The target is a GSKIP domain-containing protein from Hexacorallia: MEEQEIDFRDEAQGVIKDIAFSVSQISVSEKLPSSRESVFLNIETKENICFCVQLCIQGFRVVSNTFDFCSFDEKDSITQNTPFYETIYALLDTISPGYSQMFGNELSRKLSELQQKTSSH

The starting design is an 82-residue minibinder: SPRYKSKKEREELLEEIKKKMREILRRAQEKQAKGEKLSEKDLQEIKEELVALAMEAAYKGGPPIPALEEAEKVYEKILKGQ

Modelled complex:
Amino acid sequence: MEEQEIDFRDEAQGVIKDIAFSVSQISVSEKLPSSRESVFLNIETKENICFCVQLCIQGFRVVSNTFDFCSFDEKDSITQNTPFYETIYALLDTISPGYSQMFGNELSRKLSELQQKTSSH
Amino acid sequence: SPRYKSKKEREELLEEIKKKMREILRRAQEKQAKGEKLSEKDLQEIKEELVALAMEAAYKGGPPIPALEEAEKVYEKILKGQ
Repeated sequence: MEEQEIDFRDEAQGVIKDIAFSVSQISVSEKLPSSRESVFLNIETKENICFCVQLCIQGFRVVSNTFDFCSFDEKDSITQNTPFYETIYALLDTISPGYSQMFGNELSRKLSELQQKTSSH
Repeated sequence: SPRYKSKKEREELLEEIKKKMREILRRAQEKQAKGEKLSEKDLQEIKEELVALAMEAAYKGGPPIPALEEAEKVYEKILKGQ
């Protein structure tokens, strides 16, 4: 009983928990279709840049620069030429330069807080 | 195969990352057991290495929060051994 099919609605909630600290906001789009196979995430970076991102078995891809909007027109070059990334981190590092460094700086800051607390004991 | 990693693949990656973090802990504790005190530079380098491992987990599809929690556990143990 152990191989589970992936429910991307559940995966999206995990992604939100994983990166909420490193973006200005992230939530599942309530206006675009959600299903076991595909969900859409509205993400605003700390630089206040907004994206709508599709999550499915192929991974993550940008579907527009506007919340709650997905254009799957065959002639729309943004969705036809937008690559899938295996992780949200690879996507964010590509479309928000400096994200990787900012993410690492936040992790480093959390460890430095431990050093301060531990030293006071 | 699918590009989005399965739960099993993500858990296996996480365990590999945790093993590397535990090796960092083992080496630090070995020095501390000899009575050596890690310098601020040593602690900074350990912190950077733990952060790099947690980021490696995130970028490869491992769950970053459990990886960060392991990094915090390791770093706290090293600090307490000072």

The binder's second and third helices lie along a target helix that includes Phe103, Leu107, Leu111 and Leu114, and also reach the target's Tyr89 and Asp18. The binder's N-terminal loop meets a patch around the target's Phe8, Glu11 and Ile57.

All structures and outcomes here are computed, not measured in an experiment. Each variant is compared with the parent sequence, the best design so far, and its swaps are carried forward only if it comes out ahead.

## Position 51

Binder Val51, in the second helix, rests against the target's Gly104, Leu107 and Ser108. What happens with isoleucine in place of Val51?

Prediction: The variant is predicted to bind worse. Isoleucine still meets Leu107 and Ser108 but no longer Gly104. A bulkier β-branched side chain may fit awkwardly this close to the target helix.

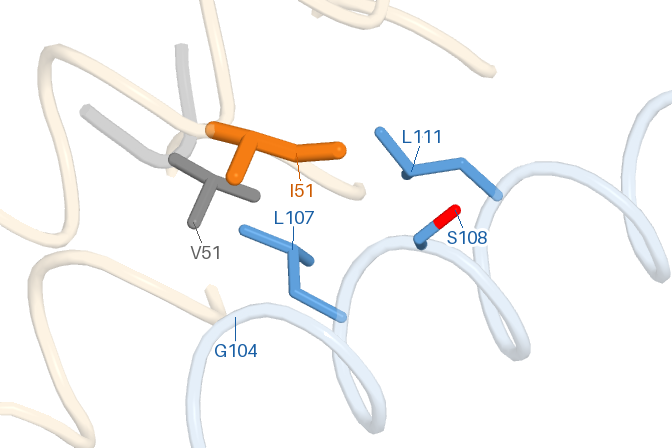
Isoleucine (orange) in place of Val51 (gray), with the target's Gly104, Leu107, Ser108 and Leu111 in blue. The close-ups each come from a single predicted structure, whose polar contacts are dashed; the description keeps to bonds found in a majority of the models.

## Position 59

Binder Tyr59 makes a backbone hydrogen bond with the target's Thr87 and touches Tyr89, Ala90, Asp93 and Ser100. How does arginine in place of Tyr59 fare?

Prediction: It comes out behind. Arginine keeps only Asp93, and binder Arg10 loses its salt bridge to target Glu11. A flexible, charged chain probably cannot cover this surface as the flat ring does.

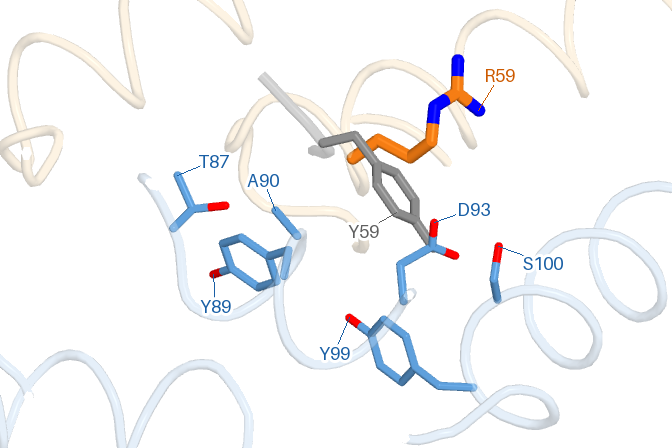
Arginine in place of Tyr59, near the target's Thr87, Tyr89, Ala90 and Asp93.

## Positions 54 and 65

Binder Ala54 grazes the target's Leu107, and binder Ile65 lies against the target's Asp18. What follows from valine in place of Ala54 and leucine in place of Ile65?

Prediction: This variant is predicted to bind better and becomes the parent sequence. Val54 and its neighbour Met55 now pack against Leu107, while Leu65 only brushes Asp18. Fuller burial of Leu107 is a plausible cause, though neither swap is tested alone.

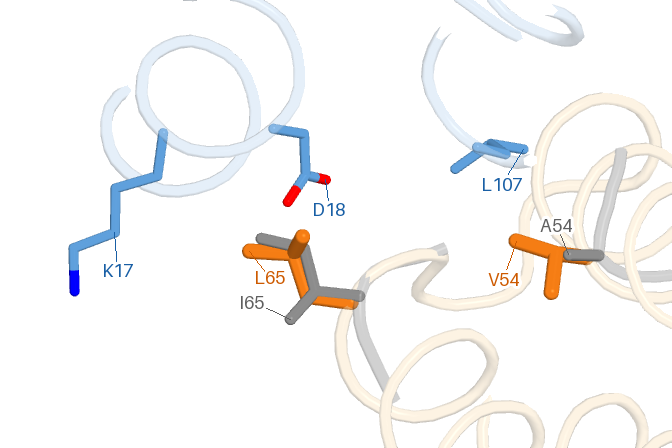
Valine in place of Ala54 and leucine in place of Ile65, with the target's Lys17, Asp18 and Leu107.

## Positions 58 and 75

Binder Ala58 sits against the target's Tyr89 and Phe103; binder Tyr75 touches the target's Leu111 and hydrogen-bonds to Gln115. What about tryptophan in place of Ala58 and threonine in place of Tyr75?

Prediction: The pair comes out far behind. Trp58 adds target Tyr99, while Thr75 exchanges both former partners for Leu114. Crowding at position 58, loss of the ring at 75, or both could be responsible.

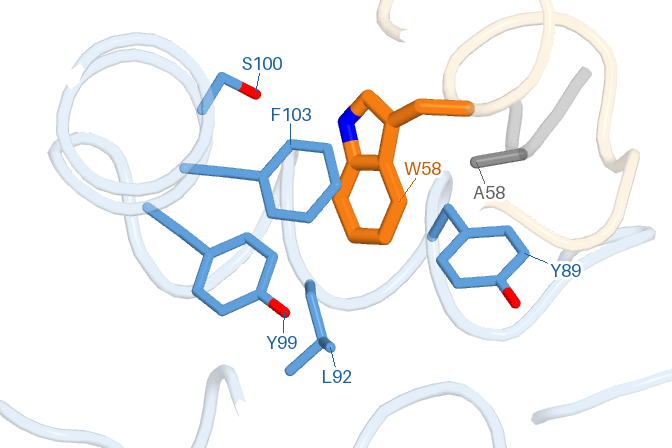
Tryptophan in place of Ala58, among the target's Tyr89, Tyr99 and Phe103.

## Position 75

In the third helix, binder Tyr75 offers its ring to target Leu111 and a hydrogen bond to Gln115. What does phenylalanine in place of Tyr75 do?

Prediction: Predicted binding is about the same. The hydrogen bond goes, but the ring lies against the target's Leu111, Leu114 and Gln115, suggesting that the hydroxyl is dispensable.

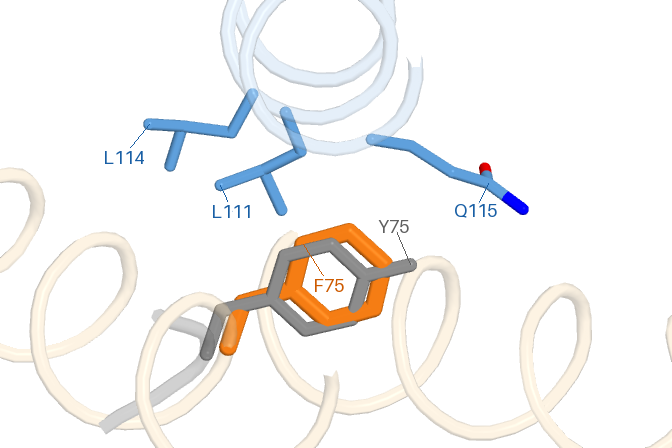
Phenylalanine in place of Tyr75, beside the target's Leu111, Leu114 and Gln115.

## Positions 51 and 80

Binder Val51 touches the target's Gly104, Leu107 and Ser108, whereas binder Lys80 has no lasting contact. What comes of glutamate in place of Val51 and histidine in place of Lys80?

Prediction: The variant draws level with the parent sequence. Glu51 trades Gly104 for target Leu111 and hydrogen-bonds to Ser108; His80 skims target Thr118. The Gly104 contact therefore seems inessential, and a chain unbranched near its base may fit more easily than isoleucine.

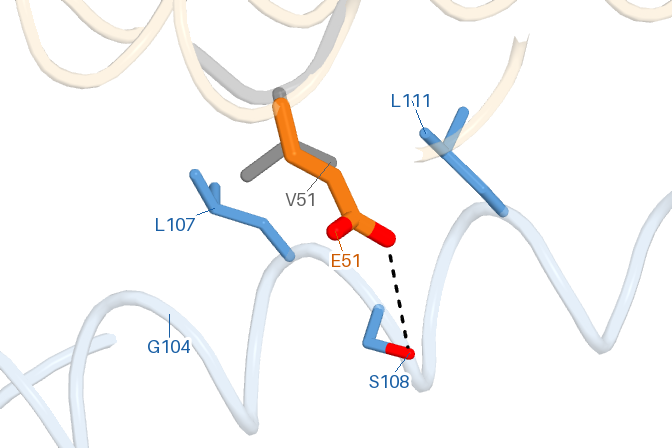
Glutamate in place of Val51, with the target's Gly104, Leu107, Ser108 and Leu111.

## Positions 2 and 47

Binder Pro2 has no steady partner, and binder Lys47 touches the target's Leu111 and hydrogen-bonds to Ser112. How do valine in place of Pro2 and leucine in place of Lys47 fare?

Prediction: Modelled binding hardly changes. Val2 reaches the target's Phe84, Tyr85 and Glu86, and Leu47 meets Ser108, Leu111 and Ser112. The added packing may just offset the hydrogen bonds lost at Ser112 and target Gln115.

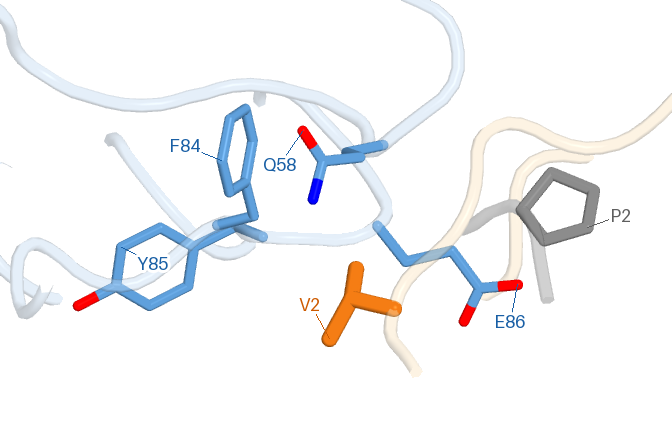
Valine in place of Pro2, near the target's Phe84, Tyr85 and Glu86, with the old binder overlaid on the new pose.

## Positions 3 and 64

Binder Arg3 lightly touches the target's Ile57, Gln58 and Glu86, while binder Pro64 rests on the target's Asp18 and Tyr89. What happens with lysine in place of Arg3 and glutamine in place of Pro64?

Prediction: The variant is predicted to bind about as well. Lys3 keeps the same light contacts. Gln64 exchanges Tyr89 for target Phe103, and both it and binder Leu65 gain backbone hydrogen bonds to Asp18. Losses elsewhere, including binder Tyr59's hold on target Asp93, may cancel these gains.

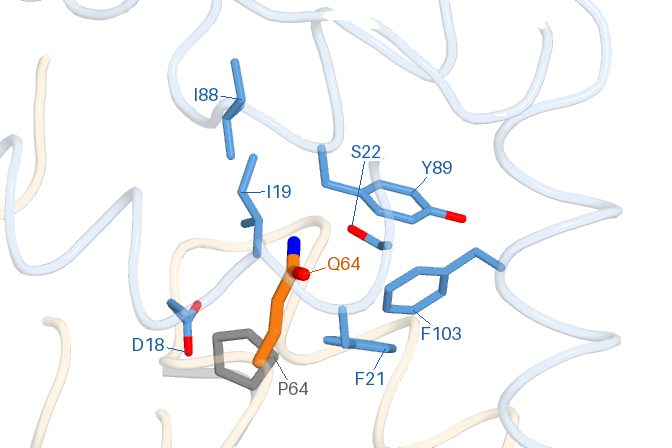
Glutamine in place of Pro64, near the target's Asp18, Tyr89 and Phe103.

## Position 72

Binder Glu72, in the third helix, lies across the target's Leu111 and Leu114. What is the effect of phenylalanine in place of Glu72?

Prediction: The swap comes out behind. The ring meets the target's Lys110 and Leu111 but misses Leu114, and binder Leu68 loses Lys110. A rigid ring seems less able to span both leucines than a flexible chain.

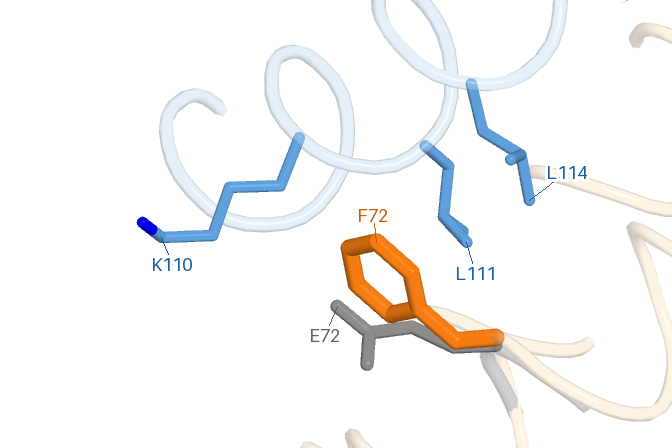
Phenylalanine in place of Glu72, with the target's Lys110, Leu111 and Leu114.

## Positions 47 and 72

Binder Lys47 contacts the target's Leu111 and Ser112, and binder Glu72 the target's Leu111 and Leu114. What if both charges are reversed, with glutamate in place of Lys47 and lysine in place of Glu72?

Prediction: Expected binding stays much the same. Both positions keep their partners, including the hydrogen bond to Ser112, so reach probably matters more here than charge.

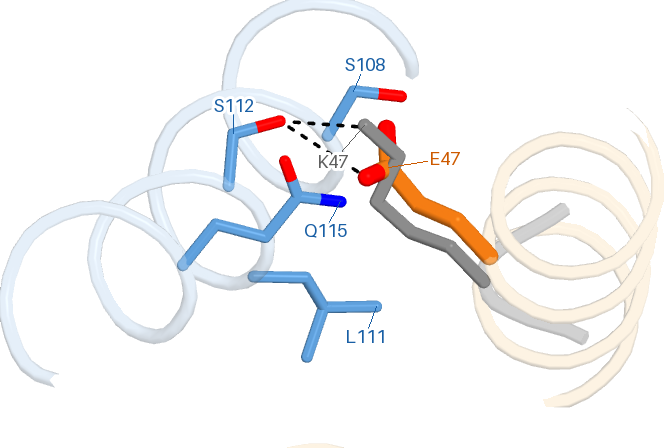
Glutamate in place of Lys47, beside the target's Ser108, Leu111, Ser112 and Gln115.

## Position 2

Pro2, in the binder's opening loop, makes no persistent contact with the target. How does arginine in place of Pro2 fare?

Prediction: It comes out neither ahead nor behind. Arginine reaches target Tyr85, but this peripheral contact apparently adds little.

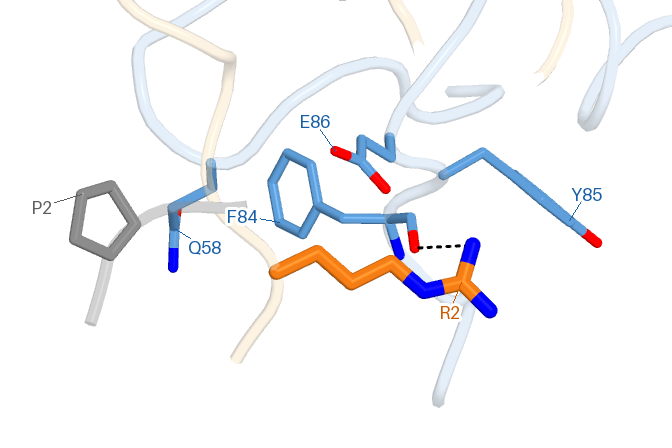
Arginine in place of Pro2, near the target's Phe84, Tyr85 and Glu86, with the old binder overlaid on the new pose.

## Positions 58 and 80

Binder Ala58 touches the target's Tyr89 and Phe103, and binder Lys80 has no regular partner. What follows from arginine in place of Ala58 and threonine in place of Lys80?

Prediction: The variant is predicted to bind worse. Arg58 gains a salt bridge to target Asp93 and a hydrogen bond to Ser100, while Thr80 grazes target Thr118. Binder Tyr59, however, loses the target's Tyr89 and Ala90 and its own hydrogen bond to Asp93. Arginine may be displacing a useful neighbour, although its effect is not isolated.

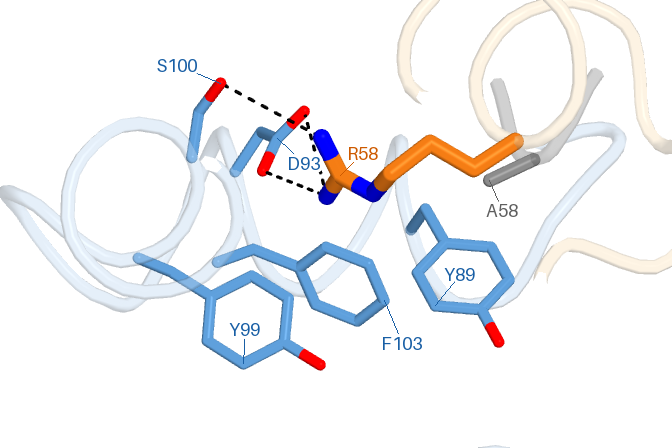
Arginine in place of Ala58, among the target's Tyr89, Asp93, Ser100 and Phe103.

## Positions 4 and 79

Binder Tyr4 nestles among the target's Phe8, Glu11, Leu55, Ile57 and Phe60, hydrogen-bonding to Glu11 and pairing backbones with Ile57. Binder Leu79 touches the target's Leu114, Gln115 and Thr118. What about threonine in place of Tyr4 and serine in place of Leu79?

Prediction: This variant is predicted to bind far worse. Thr4 holds no steady contact, Ser79 only brushes Gln115, and binder Lys5 loses its salt bridge to target Glu86. The small polar residues probably leave hydrophobic surface uncovered at both sites; their shares of the loss cannot be separated.

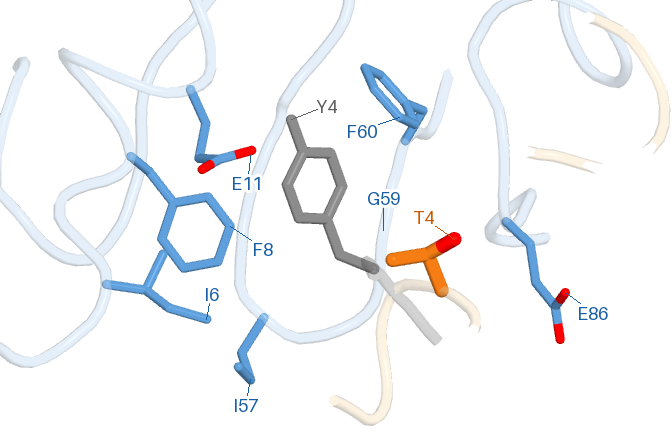
Threonine in place of Tyr4, with the target's Phe8, Glu11, Ile57 and Phe60.

## Position 64

Early in the third helix, binder Pro64 rests on the target's Asp18 and Tyr89. What does isoleucine in place of Pro64 do?

Prediction: It comes out ahead, and the variant becomes the parent sequence. Ile64 packs against Asp18 and target Phe103, and both it and binder Leu65 form backbone hydrogen bonds to Asp18. Replacing proline frees a backbone NH, but the glutamine variant makes the same contacts without a gain, so isoleucine's hydrophobic fit against Phe103 may be the difference.

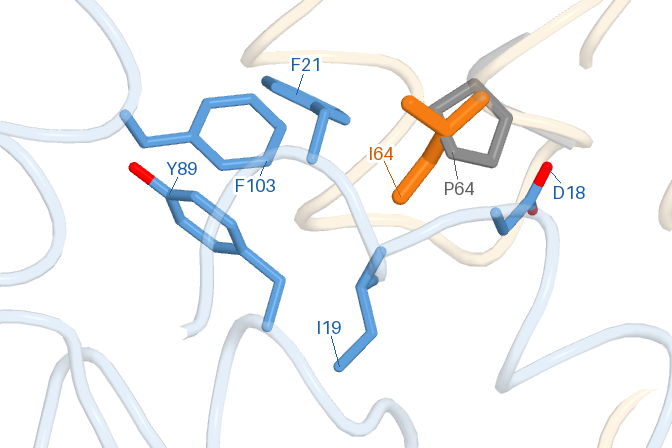
Isoleucine in place of Pro64, near the target's Asp18, Tyr89 and Phe103.

## Positions 8 and 79

Binder Lys8, in the first helix, has no lasting contact, while binder Leu79 meets the target's Leu114, Gln115 and Thr118. How do tyrosine in place of Lys8 and phenylalanine in place of Leu79 fare?

Prediction: The variant is roughly level with the new parent sequence. Tyr8 skims target Glu3, and Phe79 keeps Gln115 and Thr118 but not Leu114. Neither ring appears to find much extra surface.

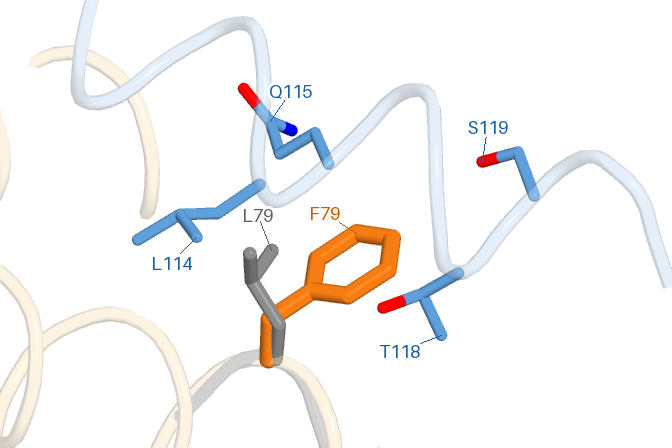
Phenylalanine in place of Leu79, beside the target's Leu114, Gln115 and Thr118.

## Position 72 again

Binder Glu72 spans the target's Leu111 and Leu114. What happens with aspartate in place of Glu72?

Prediction: The variant is predicted to bind worse. Asp72 reaches only Leu114, and binder Leu68 loses target Lys110, as it does with phenylalanine at 72. Since the charge is unchanged, the shorter chain is the likely cause.

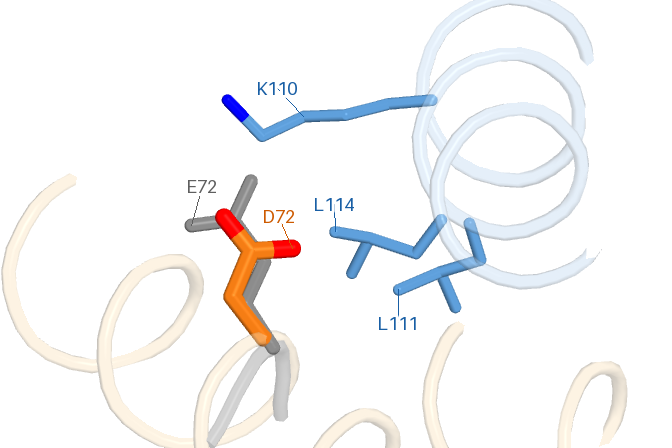
Aspartate in place of Glu72, with the target's Lys110, Leu111 and Leu114.

## Positions 68 and 77

Binder Leu68 lies against the target's Leu107 and Lys110, and binder Lys77 has no steady partner. What comes of methionine in place of Leu68 and glutamate in place of Lys77?

Prediction: Computed binding is essentially unchanged. Met68 keeps both partners and adds target Leu111, while Glu77 stays off the interface. Either hydrophobic chain seems adequate at position 68.

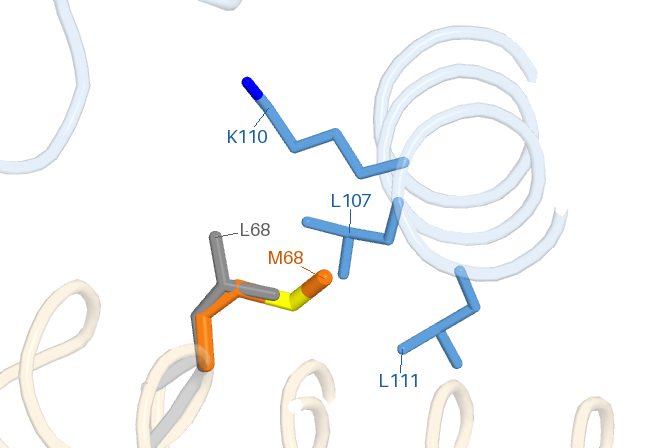
Methionine in place of Leu68, near the target's Leu107, Lys110 and Leu111.

## Position 40

Binder Glu40, early in the second helix, hydrogen-bonds to the target's Gln115. What is the effect of leucine in place of Glu40?

Prediction: The variant is predicted to bind about equally well. Leucine only grazes Gln115, which suggests that this hydrogen bond at the rim, where water can compete, is worth little.

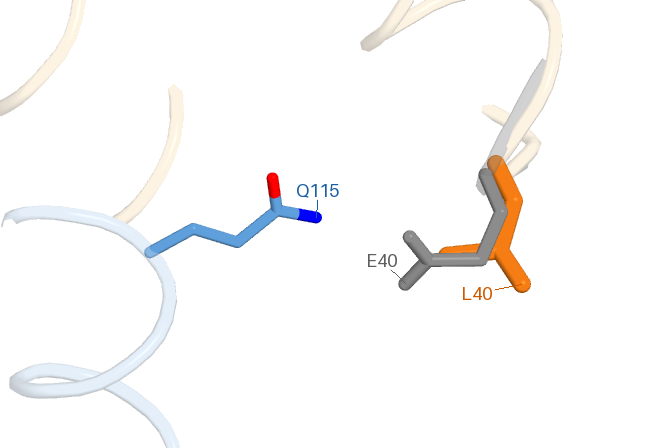
Leucine in place of Glu40, beside the target's Gln115.

## The resulting design

The best design carries valine in place of Ala54, isoleucine in place of Pro64 and leucine in place of Ile65. It is predicted to bind far better than the start, with a confidently modelled interface.

Its sequence is: SPRYKSKKEREELLEEIKKKMREILRRAQEKQAKGEKLSEKDLQEIKEELVALVMEAAYKGGPILPALEEAEKVYEKILKGQ

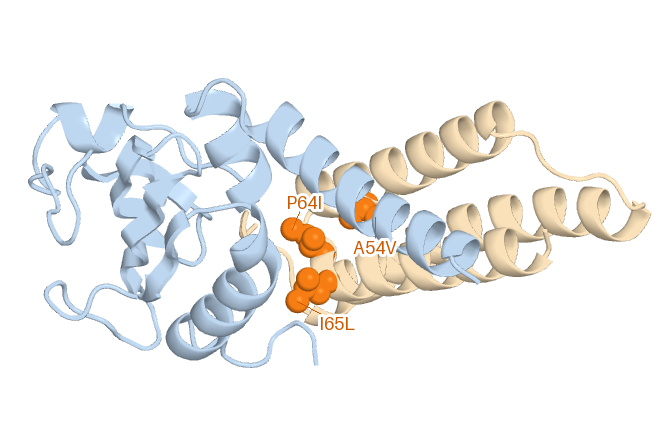
The whole final complex, with the target pale blue, the binder pale orange and the side chains that differ from the start as orange spheres.

## What does this target want from a binder?

The predictions favor hydrophobic cover for the target's Phe103 and Leu107, supplied by binder Val51, Val54, Met55, Ala58, Ile64 and Leu68, along with backbone hydrogen bonds from positions 64 and 65 to target Asp18. They favor tyrosine at binder position 59 and a long, flexible chain at 72, apparently of either charge, across the target's Leu111 and Leu114. Paired swaps point less directly to keeping binder Tyr4, a small residue at 58, an aromatic ring at 75 and a large hydrophobic residue at 79.

The predictions disfavor isoleucine at 51, arginine at 59, phenylalanine or aspartate at 72, and probably bulk at 58 or small polar residues at 4, 75 and 79. The swaps tried at the binder's edges, such as positions 2, 8 and 40, make little predicted difference, even when they add contacts.